Side-chain swaps in a nanobody against LppH

The target is the mycobacterial lipoprotein LppH.

Target sequence: MQSWSSCSNRRFVEVTPGQDDAAWTVADVVNDNGMLSSSQVQEGGDGWTCQRALTARNNVTIDIVTCAYSQPDLVAIGIANQIAAKVAKQ

Starting nanobody, numbered sequentially rather than by an antibody scheme: QVQLAESGGGLVQPGGSLRLSCSASGGDIDYYAFGWYRQAPGKQRELVASIGNALLGLTNYADSVKGRFTISRDNVEKRVYLEMNNLKPEDTAVYYCNARYPPYKYWGQGTQVTVSS

A model of the two together, with the target as the first chain:
Amino acid sequence: MQSWSSCSNRRFVEVTPGQDDAAWTVADVVNDNGMLSSSQVQEGGDGWTCQRALTARNNVTIDIVTCAYSQPDLVAIGIANQIAAKVAKQ
Amino acid sequence: QVQLAESGGGLVQPGGSLRLSCSASGGDIDYYAFGWYRQAPGKQRELVASIGNALLGLTNYADSVKGRFTISRDNVEKRVYLEMNNLKPEDTAVYYCNARYPPYKYWGQGTQVTVSS
């Protein structure tokens, strides 16, 4: 029984051939009226963060990930909201 | 795979200026966020400036260099720059270009900047 909620506050290690292993800490999932979001911060990454936003409207799944050093560049929720608004009008 | 090469380092007097260049090859750099790091002898490597990918493009700076350093990117020429003004002796370090597009991260070889009378 996997869900976004069950993944909160986990540390995981990402293994990619040809790259050093990367460790991430995943923040608690936020549910804002059906818009699920979470971020993951890379350990030793100098603030490198990926934000994921997940929602569904009218049988369309919207799943956006953005990564950046700078928090204002983490715009996954905004993009997902814009897409969800367009899907709702159809 | 992206390959990075830094240039533009050198010896400069306090208060002087330098412009570092990072050339990028071997991939579409539009997807990558870039950072300039520096490492002085006996110290840990530190991020001094970053710029988002070609779409997002926001810049950020370490407090120690705000107002003196400017990061920029030229996506046509596949270059990232660090304009360094009002240089101080504590800016002396090897400067490294870094590119990130998860899960990938690449480093250049570094260029020496020395600020000394």

Every structure and binding effect described here is a prediction, not a measurement.

Problem 1. What happens when the nanobody takes Arg100Ile and Pro102Tyr, both in its CDR3 loop?

Solution. The pair is expected to hurt greatly. Arg100 hydrogen-bonds to the target's Gln42 and Tyr69 and rests against its Trp48 and Tyr69, while Pro102 touches the target's Trp48 and Cys67. The variant has no reliable pose. Isoleucine cannot make arginine's side-chain hydrogen bonds, but this trial cannot separate the swaps.

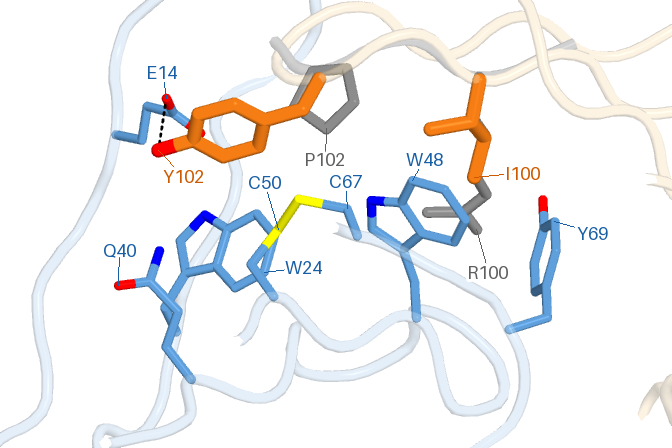
Arg100Ile and Pro102Tyr near the target's Trp48, Cys67 and Tyr69, with old side chains gray, new ones orange and target residues blue. Each close-up shows one of several predicted models, with close polar atoms joined by dashes; the text goes by what most predictions agree on, which may be fewer bonds.

Problem 2. How do Leu56Lys and Leu58Gln in CDR2 fare?

Solution. The ranking is about the same, so the start remains the working design. Both leucines touch the target's Asp73, and Leu58 also meets its Pro72. Lys56 and Gln58 keep those neighbors and add hydrogen bonds involving backbone atoms, with Gln58 also reaching the target's Ser70. The new bonds may only repay the cost of taking polar groups out of water.

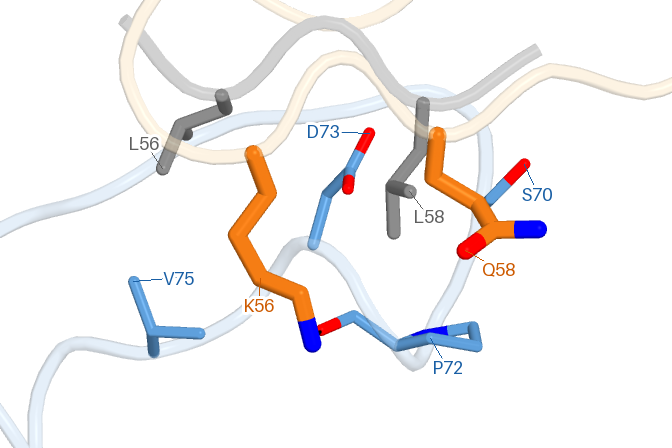
Leu56Lys and Leu58Gln beside the target's Ser70, Pro72 and Asp73.

Problem 3. What do the CDR3 swaps Arg100Lys and Tyr106Arg do?

Solution. The predicted effect is negative. Tyr106 only grazes the target's Gln19, whereas Arg100 bonds to its Gln42 and Tyr69. No dependable pose remains. Lysine keeps the charge but lacks arginine's flat, branched guanidinium group, which may matter, though either swap could be responsible.

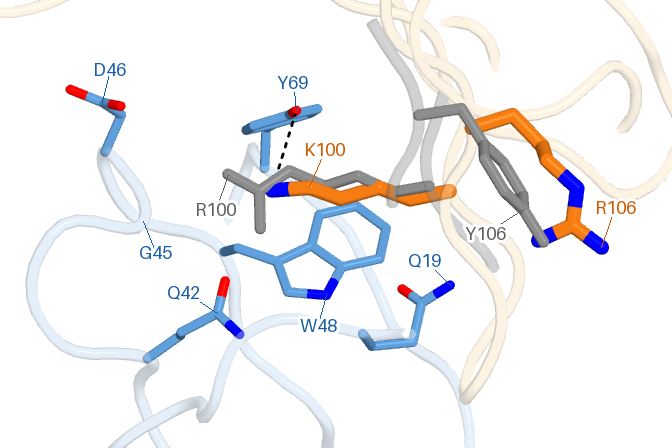
Arg100Lys and Tyr106Arg with the target's Gln19, Gln42, Trp48 and Tyr69.

Problem 4. What about Arg100Met with Tyr106Leu?

Solution. This is expected to be a much weaker binder, and its placement is uncertain. Methionine is long and flexible but cannot donate hydrogen bonds to the target's Gln42 and Tyr69. That seems a likelier cause than changing the marginal Tyr106 contact.

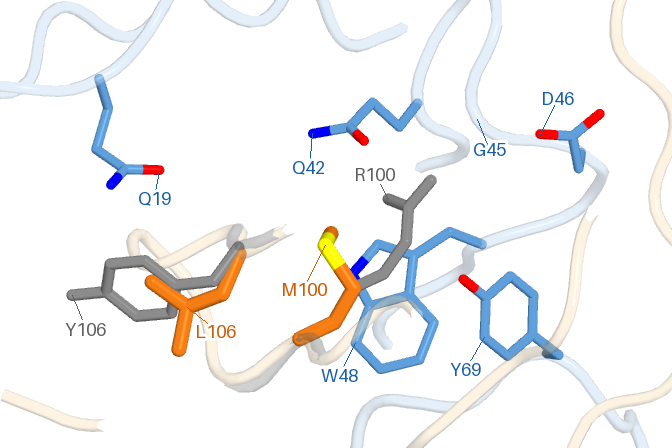
Arg100Met and Tyr106Leu, overlaid on the earlier pose, near the target's Gln19, Gln42 and Tyr69.

Problem 5. How does Ser50Lys in CDR2 compare with the working design?

Solution. It ranks far worse. The small serine sits against the target's Tyr69, and with lysine no convincing complex forms. A long, charged side chain probably crowds this spot.

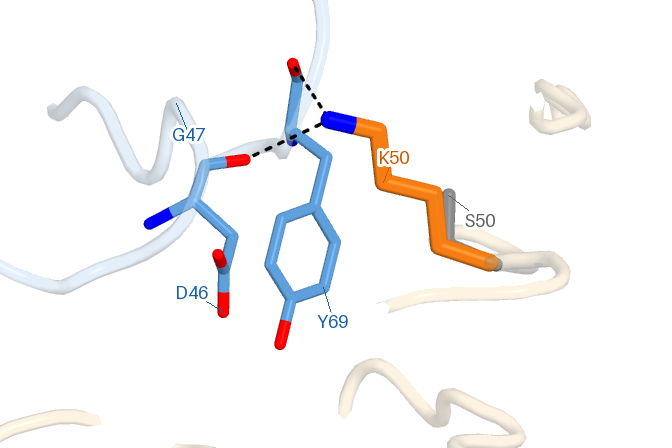
Ser50Lys near the target's Asp46 and Tyr69.

Problem 6. What follows from Phe34Tyr in CDR1?

Solution. The predicted effect is neutral, and the swap is not kept. Either ring only brushes the target's Tyr69, so the added hydroxyl appears to find no partner on the target.

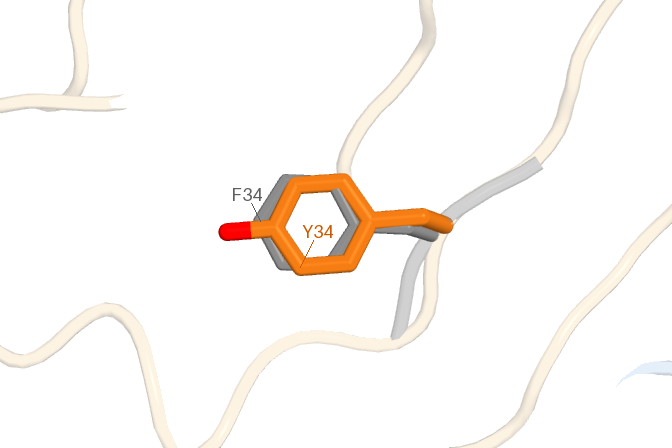
Phe34Tyr, with no target residue close enough to be drawn.

Problem 7. What does Ser50Arg do?

Solution. It is expected to hurt badly. Serine's contact with the target's Tyr69 gives way to an uncertain pose. As with lysine, bulk or positive charge may be unwelcome, even with the target's acidic Asp46 nearby.

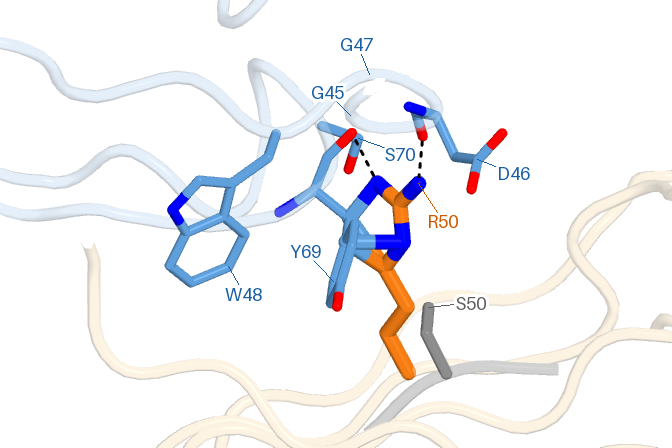
Ser50Arg near the target's Asp46, Trp48 and Tyr69.

Problem 8. And Ser50Thr?

Solution. It ranks level with the working design, which keeps serine. Threonine rests on the target's Tyr69 just as serine does, suggesting that a small, neutral side chain fits and an extra methyl adds little.

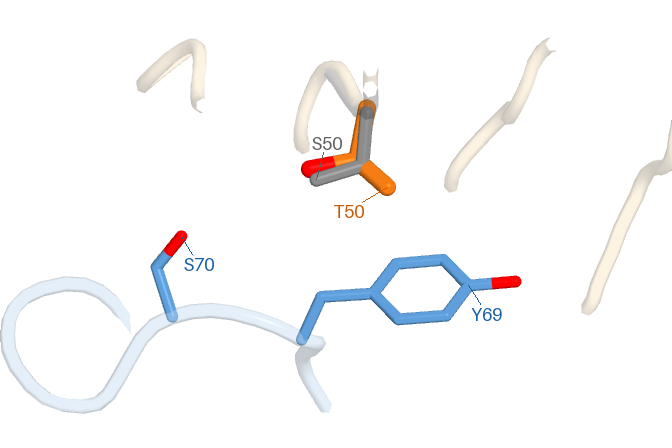
Ser50Thr beside the target's Tyr69 and Ser70.

Problem 9. What is the effect of Leu58Met in CDR2?

Solution. It is expected to help, and Met58 enters the working design. Leucine touches the target's Pro72 and Asp73, while methionine lies along its Ser70, Gln71 and Pro72. The unbranched, flexible side chain may follow this loop more closely.

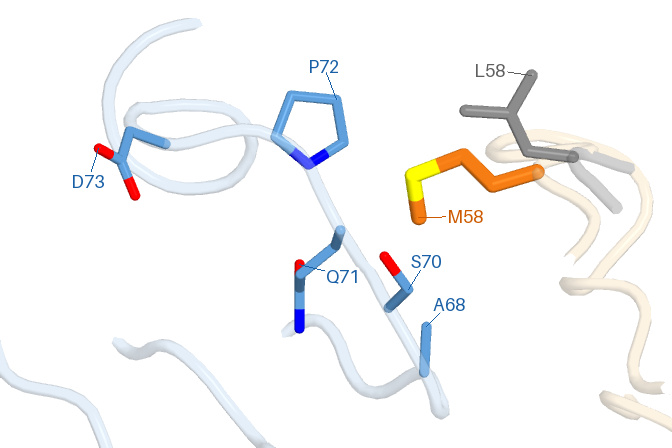
Leu58Met along the target's loop from Ser70 to Asp73.

Problem 10. How does Tyr104Asp in CDR3 fare?

Solution. The predicted effect is strongly negative. Tyr104 covers the target's Thr16 and Gln19, and the aspartate variant cannot be placed reliably. A short, charged side chain probably cannot replace the ring's broad surface.

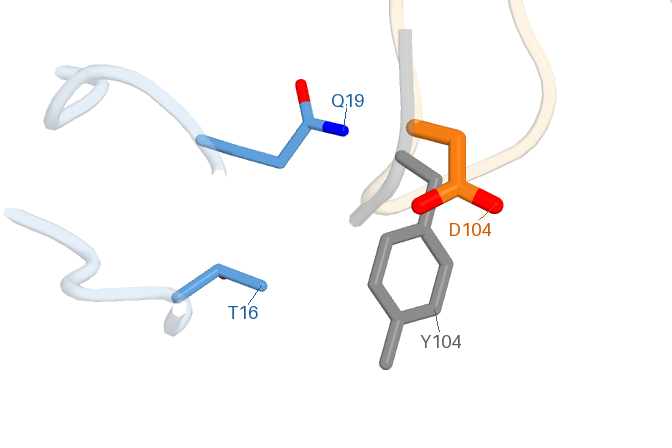
Tyr104Asp beside the target's Thr16 and Gln19.

Problem 11. What does Arg100Glu do on its own?

Solution. It ranks far worse, with no settled pose. Glutamate reverses the charge and replaces a hydrogen-bond donor with an acceptor, which likely disrupts the links to the target's Gln42 and Tyr69.

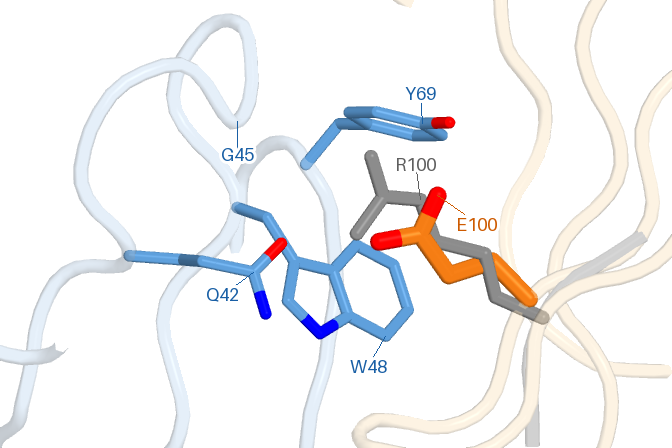
Arg100Glu, overlaid on the earlier pose, near the target's Gln42, Trp48 and Tyr69.

Problem 12. What about Arg100Ala?

Solution. A much weaker binder is expected, again without a trustworthy pose. Alanine adds no charge or bulk, so losing arginine's bonds and its packing against the target's Trp48 and Tyr69 seems enough to explain the drop.

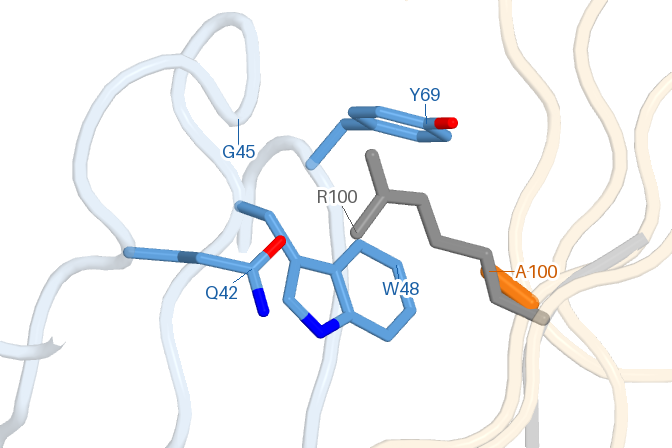
Arg100Ala, overlaid on the earlier pose, near the target's Gln42, Trp48 and Tyr69.

Problem 13. How do Ser50Asp in CDR2 and Asn98Pro in CDR3 act together?

Solution. They are expected to hurt severely. Ser50 touches the target's Tyr69 and Asn98 hydrogen-bonds to it, but the variant's pose is unresolved. Aspartate brings charge beside that ring, while proline removes the bonding amide and constrains the backbone. Either could be the cause.

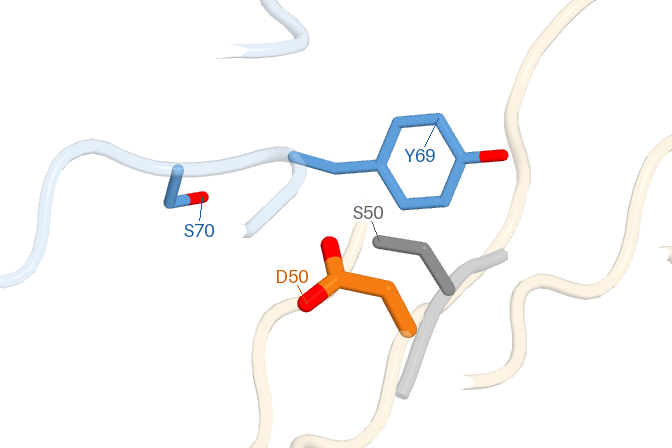
Ser50Asp beside the target's Tyr69 and Ser70.

Problem 14. What does Pro102Tyr do alone?

Solution. It ranks far better and joins Met58 in the working design. Proline touches the target's Trp48 and Cys67. Tyrosine reaches across the target's Glu14, Trp24, Cys50, Val65 and Cys67, and hydrogen-bonds to its Glu14 and Arg52. A ring with a polar tip seems well suited to this largely nonpolar patch with charged edges. The loss in the first trial therefore points to Arg100Ile.

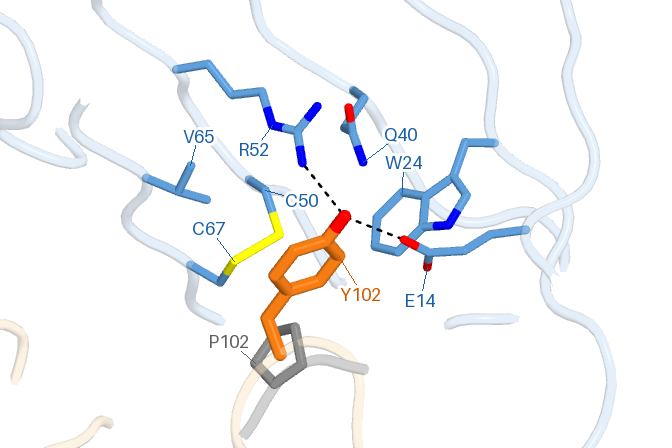
Pro102Tyr among the target's Glu14, Trp24, Cys50, Arg52 and Cys67.

Problem 15. What follows from Gly52Ala and Met58Phe in CDR2?

Solution. The predicted effect is positive, and both are carried forward. The nanobody's Gly52 has no stable contact, and alanine just grazes the target's Ala68. Met58 by now touches only the target's Gln71, whereas phenylalanine covers its Ala68, Gln71 and Pro72. Elsewhere, the nanobody's Tyr37 gains packing against the target's Tyr69, and Tyr102 loses the target's Val65. The broader ring could explain the gain, but neither swap is tested alone.

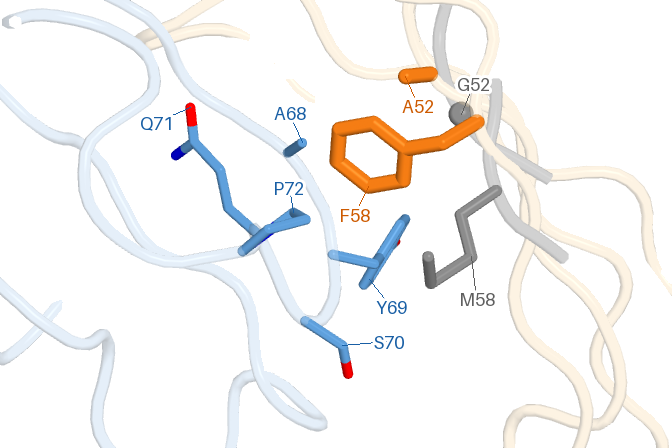
Gly52Ala and Met58Phe near the target's Ala68, Gln71 and Pro72.

Problem 16. How do Arg100Ser and Tyr102Asn compare with this working design?

Solution. They rank far worse and leave no credible pose. Both new side chains are polar but short. Serine probably cannot span the target's Gln42 and Tyr69, and asparagine lacks the ring that covers its Trp24, Cys50 and Cys67. Their separate costs are unknown.

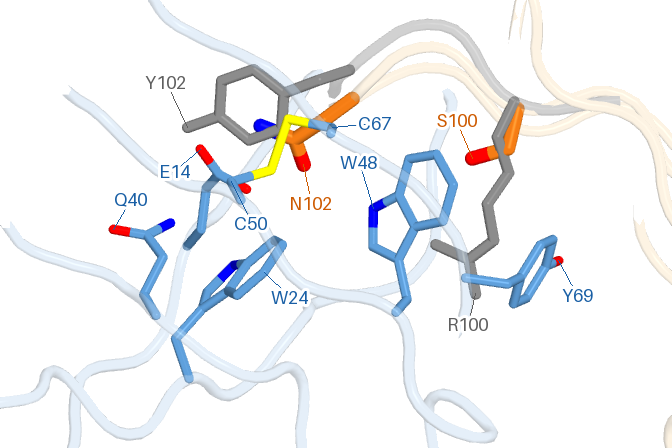
Arg100Ser and Tyr102Asn, overlaid on the earlier pose, near the target's Glu14, Trp24, Trp48 and Tyr69.

Problem 17. What do Leu55Ile in CDR2 and Pro103Lys in CDR3 do?

Solution. The pair is expected to hurt. Isoleucine loses leucine's faint contact with the target's Ile79. Pro103 rests on the target's Thr16, while lysine touches and hydrogen-bonds to Thr16 and forms a salt bridge with the target's Glu14. The nanobody's Tyr102 gains a backbone hydrogen bond to the target's Trp48, but its Tyr37 and Tyr104 stop packing against the target's Tyr69 and Thr16, respectively. The contacts do not clearly explain the result, though lost packing or a looser loop without proline may outweigh the new bonds.

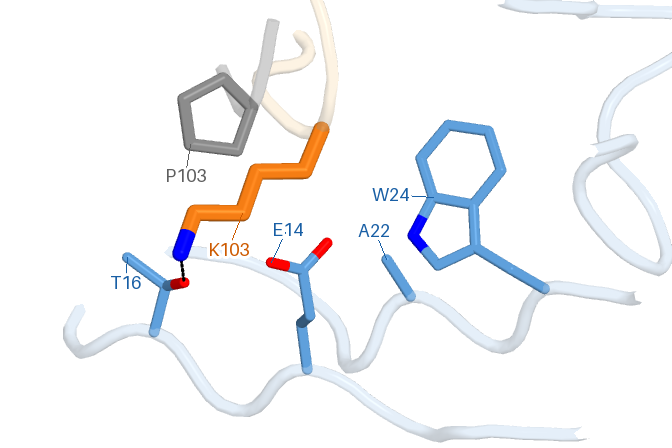
Pro103Lys beside the target's Glu14 and Thr16.

Problem 18. What about Arg100Asn with Tyr102Phe?

Solution. This is expected to be a far weaker binder, with an uncertain pose. Asparagine lacks arginine's reach, and phenylalanine lacks the hydroxyl that can bond to the target's Glu14. Since replacing Arg100 alone is already so costly, the trial does not reveal that hydroxyl's worth.

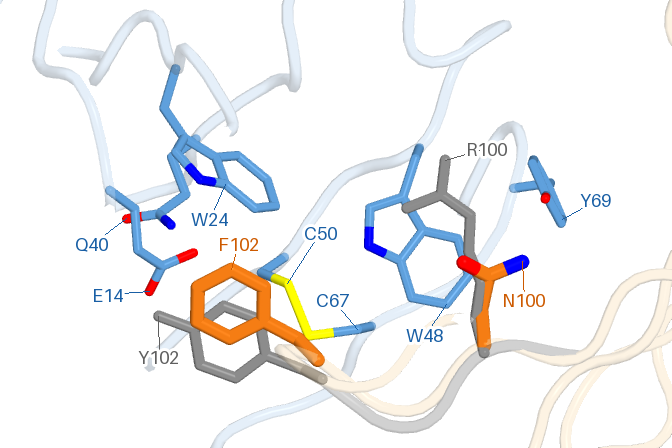
Arg100Asn and Tyr102Phe, overlaid on the earlier pose, near the target's Glu14, Trp24, Trp48 and Tyr69.

Problem 19. What does Arg100Leu do?

Solution. The predicted effect is sharply negative, and no firm pose emerges. Leucine could in principle pack against the target's Trp48 and Tyr69, but it offers no hydrogen bond to its Gln42 or Tyr69. Nonpolar bulk alone appears insufficient.

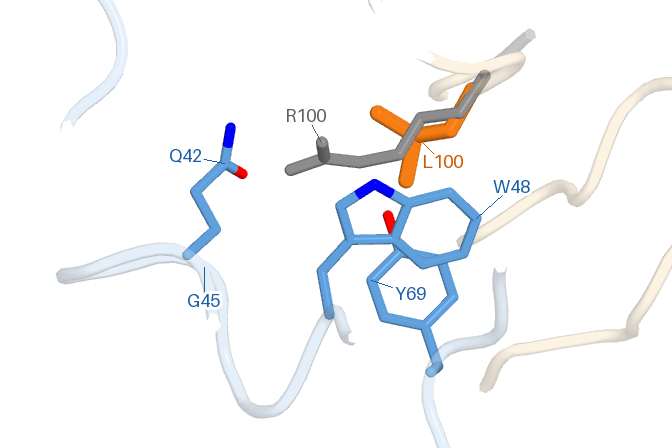
Arg100Leu near the target's Gln42, Trp48 and Tyr69.

The best design overall carries Gly52Ala, Leu58Phe and Pro102Tyr. It ranks far better than the start, and its interface is predicted with confidence.

Final sequence: QVQLAESGGGLVQPGGSLRLSCSASGGDIDYYAFGWYRQAPGKQRELVASIANALLGFTNYADSVKGRFTISRDNVEKRVYLEMNNLKPEDTAVYYCNARYYPYKYWGQGTQVTVSS

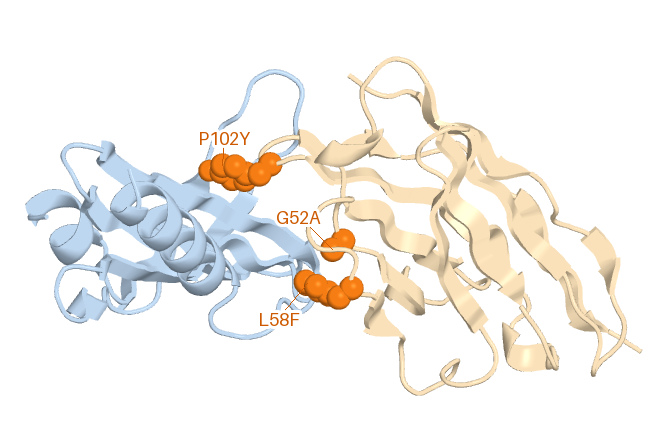
The whole final complex, with the target pale blue, the nanobody pale orange and the side chains that differ from the start as orange spheres.

The predictions favor a binder that surrounds the target's Tyr69 and Trp48. The nanobody's Arg100 touches both and bonds to the target's Gln42 and Tyr69, and every variant replacing it ranks worse. The nanobody's Tyr37, Leu47, Ser50 and Asn98 also meet Tyr69, with position 50 best kept small and neutral, as serine or threonine.

Around this center, the predictions favor broad side chains on the binder: tyrosine at 102 for the target's Glu14, Trp24, Cys50 and Cys67, tyrosine at 104 for its Thr16 and Gln19, and phenylalanine at 58, tried only with Ala52, for its Ala68, Gln71 and Pro72. They argue against replacing Arg100, placing long charged residues at 50 or aspartate at 104, and assuming that an extra hydrogen bond or salt bridge will improve a design.